Engineer: The target is the bacterial UPF0225 protein ARTSIC4J27_4528: MVEDTESRNCMCLSGEQYRMCCGRFHSGSAEAATAEQLMRSRYSAFVLLDESYLLRTWHPSEAPKHLDLDPGMEWRRLDIVSTGRGGPLDVQGTVEFKAYFRQGGDRGVLHEVSRFVREHGRWFYLDGKIMA

The starting binder is this nanobody: QVQLQESGGGLVQPGGSLRLSCAASGFTFSDYIMSWVRQAPGEGREWVSDISGDGGMMFYADSVKGRFTIARDNVKNTLYLLMDSLKSDDTAVYYCARAKTILYKDDSRYDHWGQGTQVTVSS

Structure prediction before any mutation:
Amino acid sequence: MVEDTESRNCMCLSGEQYRMCCGRFHSGSAEAATAEQLMRSRYSAFVLLDESYLLRTWHPSEAPKHLDLDPGMEWRRLDIVSTGRGGPLDVQGTVEFKAYFRQGGDRGVLHEVSRFVREHGRWFYLDGKIMA
Amino acid sequence: QVQLQESGGGLVQPGGSLRLSCAASGFTFSDYIMSWVRQAPGEGREWVSDISGDGGMMFYADSVKGRFTIARDNVKNTLYLLMDSLKSDDTAVYYCARAKTILYKDDSRYDHWGQGTQVTVSS
């Protein structure tokens, strides 16, 4: 049975429907208020191969000019491990997460600590450190 | 200063094998994803393989899966690519590269490159 993206549970596993969760940020009807919200919305954008959302939420100092996303990378699960600052009144934040995937039948996990900055009232992804 | 130096390339017949090495210095090697990237004559760069910092995860392009093996020695700070069953279309300069992420394969994911080593597969 095919499930409509707008009515399905959000890929970020928040427990909300996509349209009421990450879909709000992808459409531009709302802005992420916290670094964690931005990180979850970017995870969902990787699942949907939404390159324009990823690029517009990337800090200009670190953003690539183009993305070459692998449509064969199948994202299965996102776990938020911890956060450092990144609240509604902060201007910097970190999010440590594990994102589980399959690629060519092989299983993998992306374990990253991502840095975020808030400029002019908007959160941006700055860069990340992959944890071994 | 980050340095990456490849070696082990050469001329080999189809069906043959080679082992490439990449000596790394100037950074904590085990903290980084390392990659092999190749460039055939007149073509753009093609991602070949990734290995995680601890060596626990390895990924391959479809064109090389089953024939190439990536490995690392975090004591010797050396990255390897074991190439078996080589074909003429594997002919390329092979680069060792330090990657920032596994999320995309655009050249901007790499923050340092080696000079490359030539692999030529011909009869």

Analyst: All structures and effects on binding here are computed, not measured.

Engineer: With each chain numbered sequentially, the binder's CDR3 sets Leu103 against target Phe46, Trp75 and Leu110, and Tyr104 against target Trp58, Pro64 and Leu67. Is L103V+Y104R a better binder than the start?

Analyst: No, it is predicted to be poorer, with no reliable bound arrangement. A charge among those nonpolar residues may be costly, though the swaps are not separated.

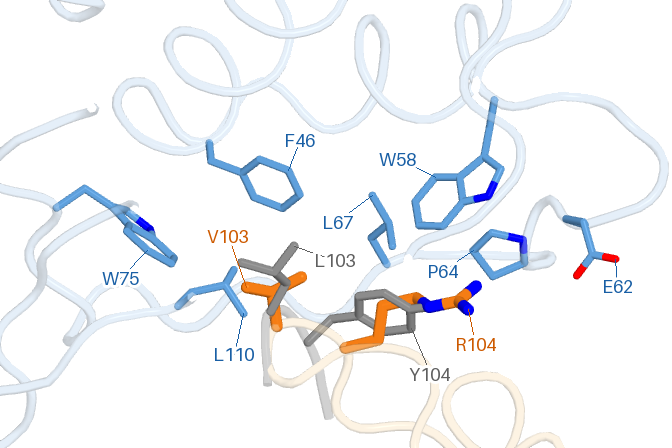
L103V+Y104R near target Phe46, Trp58, Pro64 and Trp75, with old side chains gray, new ones orange and target residues blue. Throughout, dashed lines are the polar contacts of just the one model drawn; the text goes by what most predictions agree on, which may be fewer bonds.

Engineer: Binder Met57, in CDR2, lies against target strand residues Gly108 and Val109. What happens to affinity with M57Y?

Analyst: Predicted affinity falls, and the binder's placement is uncertain. A rigid ring may fit this strand less easily than a flexible chain.

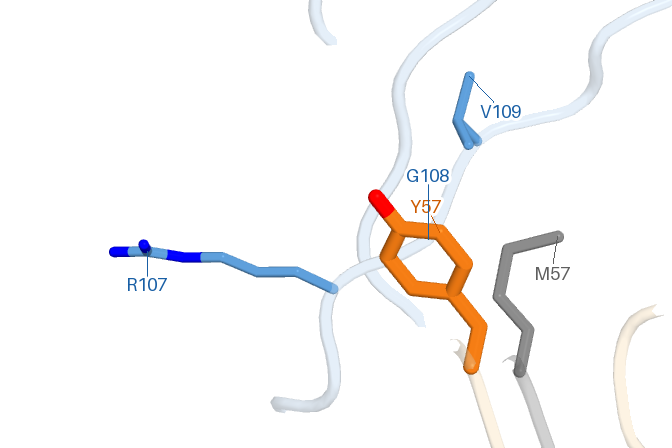
M57Y beside target Arg107, Gly108 and Val109.

Engineer: CDR1's Asp31 grazes target Lys129 and Ile130, while CDR3's Lys100 grazes target Gly128 and Ile130. Does D31R+K100M bind less well than the start?

Analyst: Yes, less well in the prediction, with no dependable new contacts. Repulsion between the arginine and target Lys129 is one possibility.

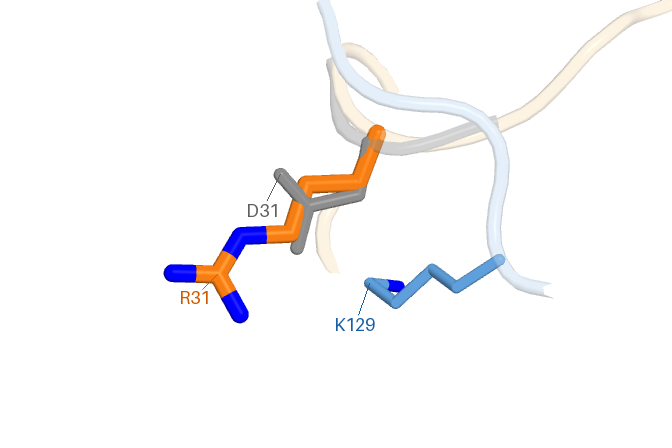
D31R beside target Lys129.

Engineer: CDR2's Phe59 rests on target Phe101 and Gln103, and CDR3's Lys105 shares a backbone hydrogen bond with target Asp68. Is F59H+K105F a better binder?

Analyst: No, it is modelled as poorer, and its position is unresolved. Histidine offers less nonpolar surface and phenylalanine removes a positive charge near an acid; either could matter.

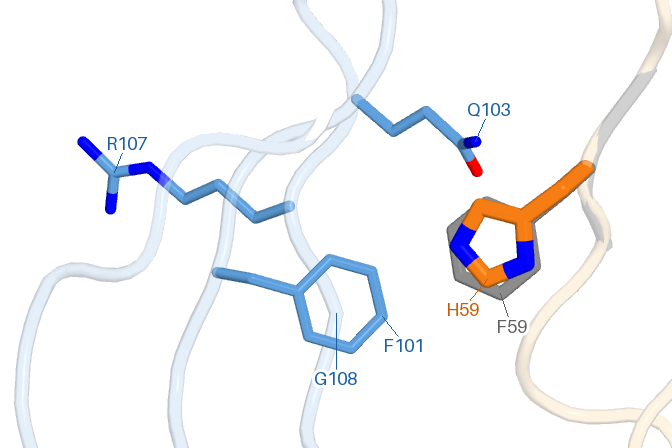
F59H overlaid on the earlier pose, with target Phe101, Gln103, Arg107 and Gly108.

Engineer: The binder's Asp106, in CDR3, touches target His66. What does D106I do to affinity?

Analyst: Computed affinity falls. No clear binding geometry emerges, but this spot beside a target loop may prefer a polar side chain.

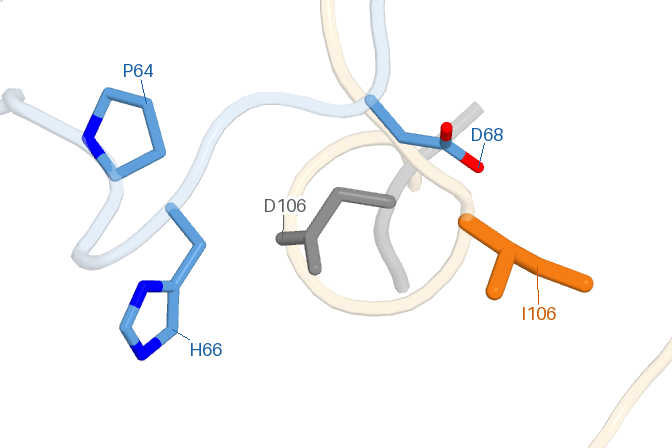
D106I overlaid on the earlier pose, with target Pro64, His66 and Asp68.

Engineer: CDR1's Ile33 leans on target Ile130. Does the I33K mutant bind less well?

Analyst: Yes, it is expected to, and it has no trustworthy placement. Lysine probably spoils a hydrophobic contact between the isoleucines.

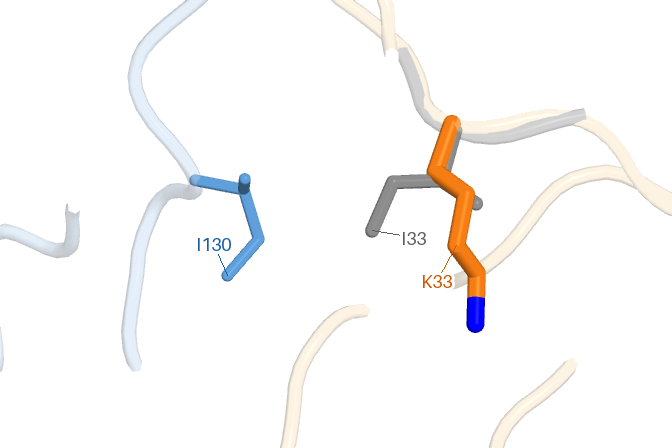
I33K overlaid on the earlier pose, with target Ile130.

Engineer: D31N+Y104W changes binder Asp31, near target Lys129, and binder Tyr104, against target Trp58, Pro64 and Leu67. Is it a better binder?

Analyst: No, it is predicted to be poorer, with uncertain contacts. Tryptophan is still aromatic but may be too bulky here, and the asparagine could also contribute.

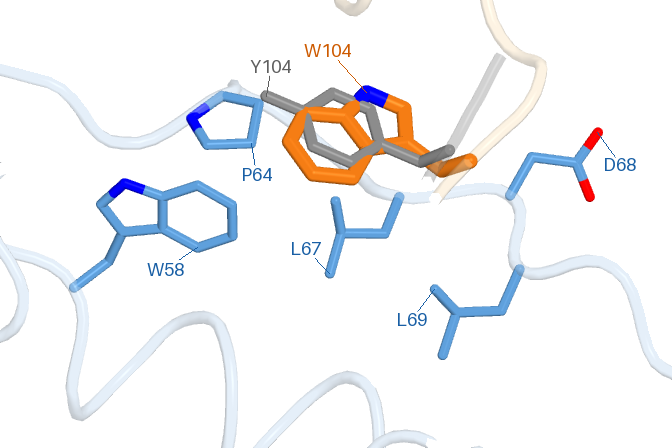
Y104W among target Trp58, Pro64 and Leu67.

Engineer: CDR2's Asp54 has no lasting target contact, whereas binder Leu103 meets target Phe46, Trp75 and Leu110. How does affinity respond to D54Y+L103K?

Analyst: Modelled affinity falls, and no convincing complex emerges. Burying lysine's charge in that hydrophobic patch is a plausible cause, though not isolated.

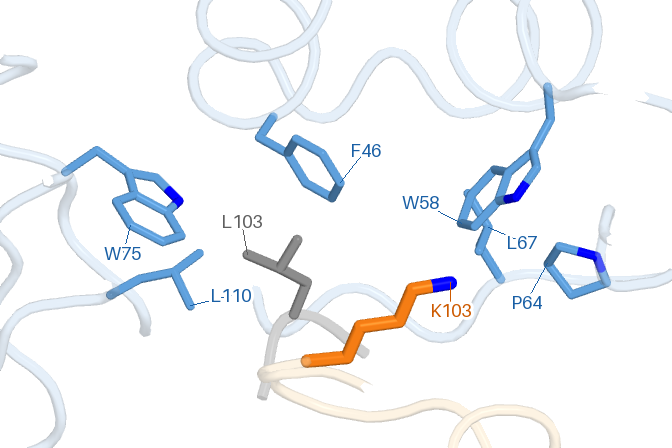
L103K overlaid on the earlier pose, with target Phe46, Trp75 and Leu110.

Engineer: D54F+Y104W replaces that same unengaged aspartate and the tyrosine facing target Trp58. Does it bind less well?

Analyst: Yes, by prediction, again without a settled geometry. Both mutants carrying Trp104 lose, which casts suspicion on the larger ring without proving it responsible.

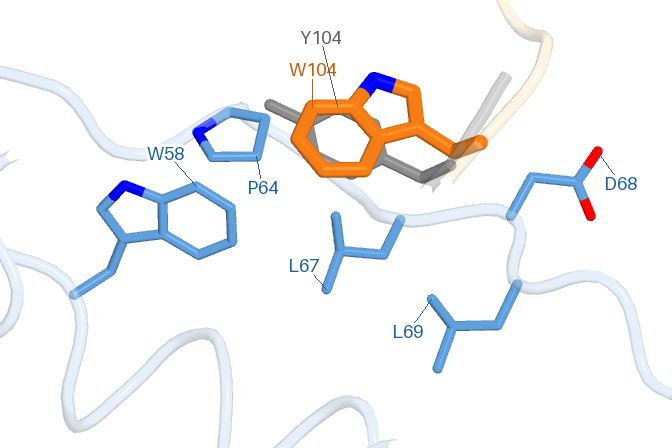
Y104W with target Trp58, Pro64, Leu67 and Leu69.

Engineer: Is D31W+Y104V a better binder? It alters binder Asp31, at the edge of target Lys129 and Ile130, and shrinks the residue facing target Trp58 and Pro64.

Analyst: No, it is computed to be poorer, and its contacts are unclear. Valine may not reach the surface tyrosine covers, or the added tryptophan may interfere.

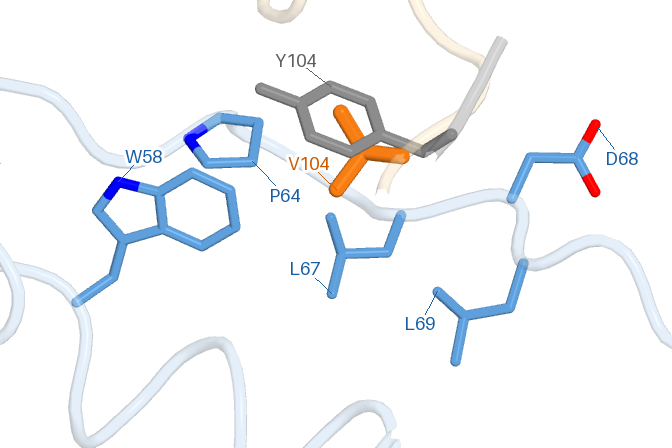
Y104V near target Trp58, Pro64 and Leu67.

Engineer: CDR3's Ile102 contacts target Phe101 and Leu110, while binder Tyr104 covers target Trp58, Pro64 and Leu67. What happens to affinity with I102M+Y104L?

Analyst: Predicted affinity falls, so the start remains the best design so far. The fit is unresolved, but both replacements are nonpolar, suggesting that shape matters alongside hydrophobicity.

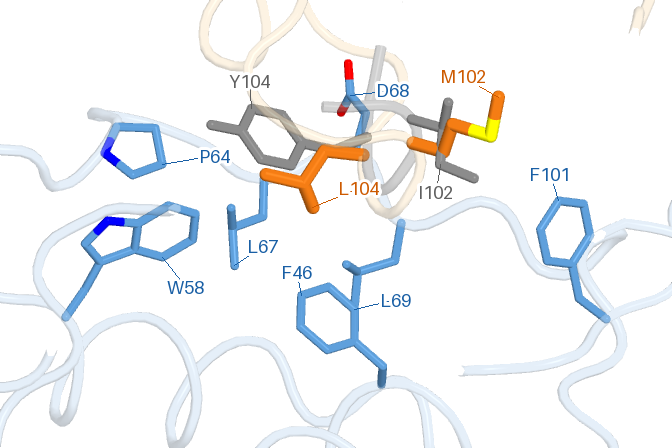
I102M+Y104L near target Trp58, Pro64, Leu67 and Phe101.

Engineer: Binder Lys105 meets target Asp68 backbone to backbone. Does K105R bind less well?

Analyst: No, it is predicted to bind far better and becomes the best design so far. Arg105 keeps that bond, rests against target Asp68, forms a salt bridge with target Asp70 and hydrogen-bonds to target Gln103. The backbones of binder Arg105 and Asp106 also bond to that of target Leu67. Arginine's long reach and broad guanidinium group probably anchor CDR3 so the backbones pair more closely.

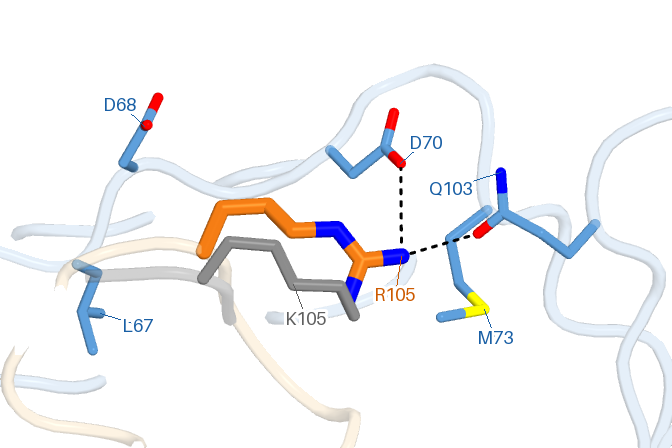
K105R with target Leu67, Asp68, Asp70 and Gln103.

Engineer: With Arg105 kept, I33L+Y104F changes the binder's contact with target Ile130 and removes the hydroxyl from the ring facing target Trp58. Is it a better binder?

Analyst: No, it is modelled as far poorer, with no credible placement. The isoleucine's branching or the tyrosine's hydroxyl may matter, but the contacts don't explain so large a loss.

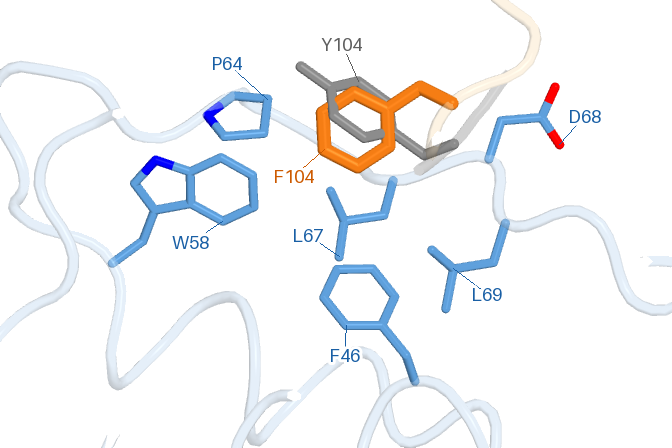
Y104F among target Phe46, Trp58, Pro64 and Leu67.

Engineer: CDR3's Ser108 now only brushes target Pro64 and His66. What does S108D do to affinity?

Analyst: Computed affinity falls sharply. Asp108 sits against target Pro64 and hydrogen-bonds to the backbone of target Lys65, and binder Asp106 gains contact with target Asp68. However, the backbone pairing with target Leu67 disappears, as does Arg105's bond to target Gln103. The new attachment may pull CDR3 out of alignment.

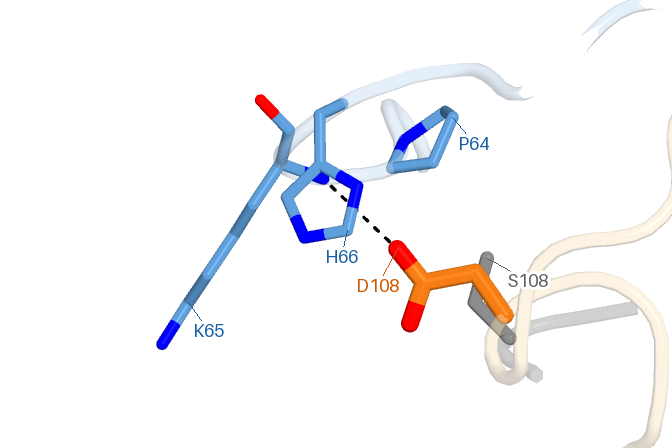
S108D beside target Pro64, Lys65 and His66.

Engineer: Binder Lys100 skims target Ile130, and binder Ile102 nestles against target Met73, Phe101 and Leu110. Does K100R+I102F bind less well than the best design so far?

Analyst: Yes, less well in the prediction. Arg100 only grazes target Glu62 and Ile130, and Phe102 keeps just a faint contact with target Met73. Binder Arg105 loses its bonds to target Leu67, Asp70 and Gln103. Perhaps the ring cannot occupy isoleucine's place and shifts the loop, though Arg100 may share the blame.

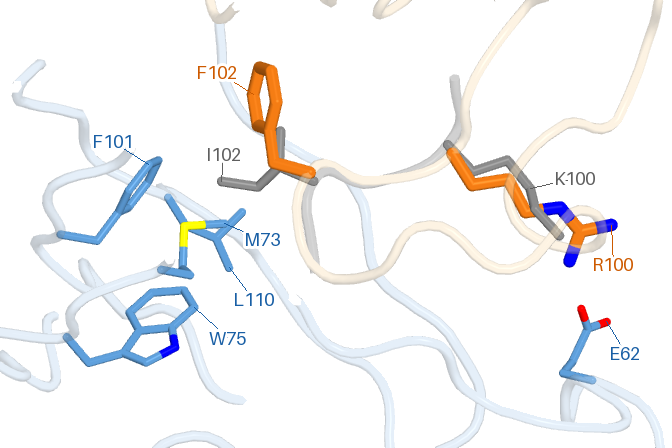
K100R+I102F with target Glu62, Met73, Phe101 and Leu110.

Engineer: Binder Phe59 now spans target Phe101, Gln103, Asp106, Arg107 and Gly108, while binder Ser108 brushes target Pro64 and His66. Is F59V+S108D a better binder?

Analyst: No, it is expected to be poorer. Val59 reaches only target Phe101 and Gln103, and Asp108 touches target Pro64. Binder Met57 trades target Val109 for Phe101, and Arg105 no longer rests against target Asp68. Reduced strand coverage may hurt, but S108D alone does more damage, so valine's own effect is unclear.

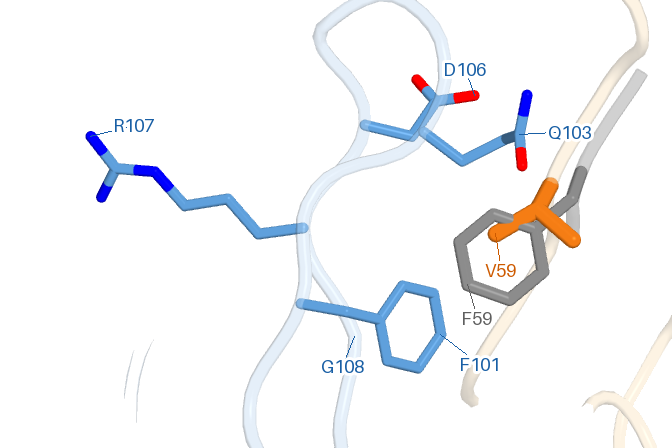
F59V with target Phe101, Gln103, Asp106, Arg107 and Gly108.

Engineer: Binder Met57 lies on target Gly108 and Val109. Binder Asp106 touches target His66 and Leu67, pairing backbones with the latter. What happens to affinity with M57Q+D106S?

Analyst: Predicted affinity rises, and both swaps carry forward. Gln57 hydrogen-bonds to the backbone of target Val109. Ser106 retains the old contacts and adds hydrogen bonds to the backbone of target His66 and Leu67. Neutral polar side chains seem to suit these exposed backbone groups, though neither swap can be credited alone.

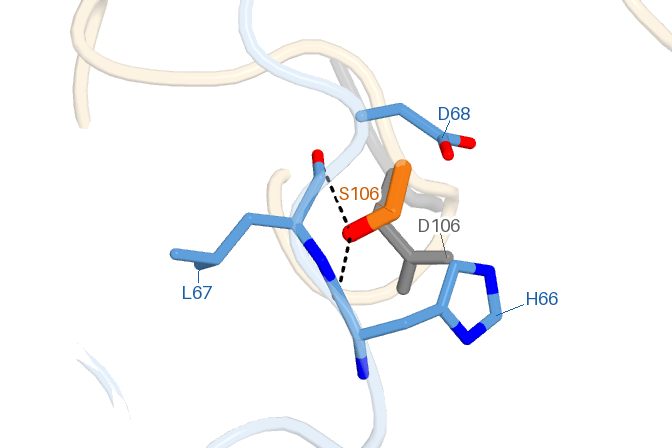
D106S beside target His66, Leu67 and Asp68.

Engineer: CDR2's Met58 lightly contacts the target's Asp106, and binder Leu103 meets target Phe46, Trp75 and Leu110. Does adding M58K+L103V weaken binding?

Analyst: No, it is modelled to bind better, and both swaps stay. Val103 keeps target Phe46 and Trp75 but gives up Leu110, while binder Ile102 gains contact with target Met73. Lys58 still hardly reaches the target's Asp106. Charge attraction or an easier CDR3 fit could help; the contacts don't decide. Valine's acceptability here suggests that arginine was the problem in L103V+Y104R, although the background differs.

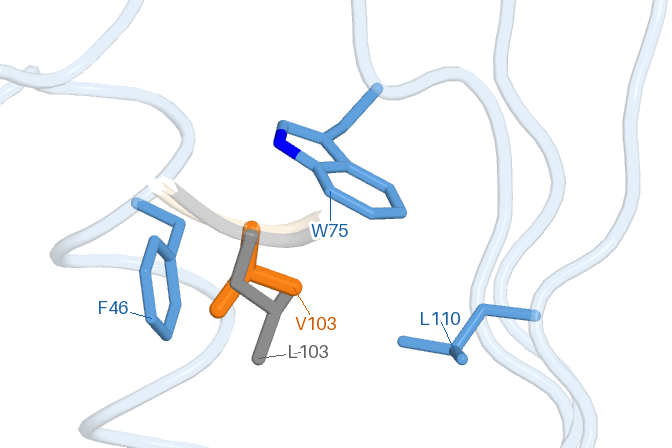
L103V with target Phe46, Trp75 and Leu110.

Engineer: Which design ranks highest overall?

Analyst: M57Q+M58K+L103V+K105R+D106S, predicted to bind far better than the start, with a confidently modelled interface: QVQLQESGGGLVQPGGSLRLSCAASGFTFSDYIMSWVRQAPGEGREWVSDISGDGGQKFYADSVKGRFTIARDNVKNTLYLLMDSLKSDDTAVYYCARAKTIVYRSDSRYDHWGQGTQVTVSS

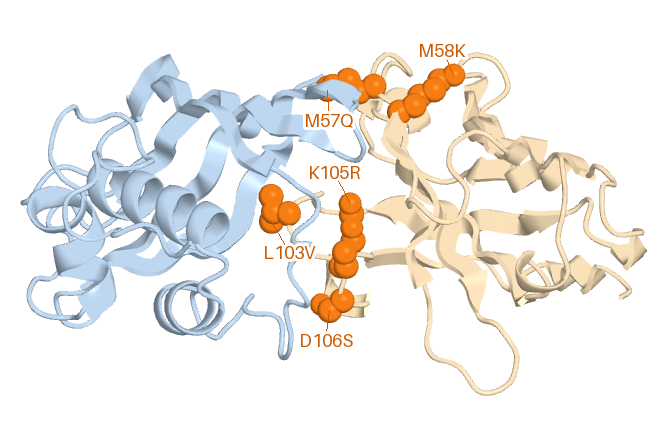
The final complex, with target pale blue, binder pale orange and side chains that differ from the start as orange spheres.

Engineer: What does this target want from a binder?

Analyst: The predictions most clearly favor arginine at binder position 105, reaching target Asp70 and Gln103 while its backbone pairs with the target loop. Beside it, they favor compact hydrophobic residues, Ile102 on target Met73, Phe101 and Leu110 and Val103 on target Phe46 and Trp75. Binder Tyr104 covers target Trp58, Pro64 and Leu67; every mutant replacing it loses, though always with another swap present.

Around that core, they favor neutral hydrogen-bonding side chains at binder positions 57 and 106, with Ile33 kept against target Ile130 and Phe59 across the target strands. In the binder's framework, Trp47 touches target Gln103, and Lys65 bonds to target Gly104 and Asp106.

They disfavor lysine at binder position 33, tyrosine at 57, isoleucine at 106 and aspartate at 108. Less certainly, they disfavor charges at 103 or 104 and bulkier residues at 102 or 104.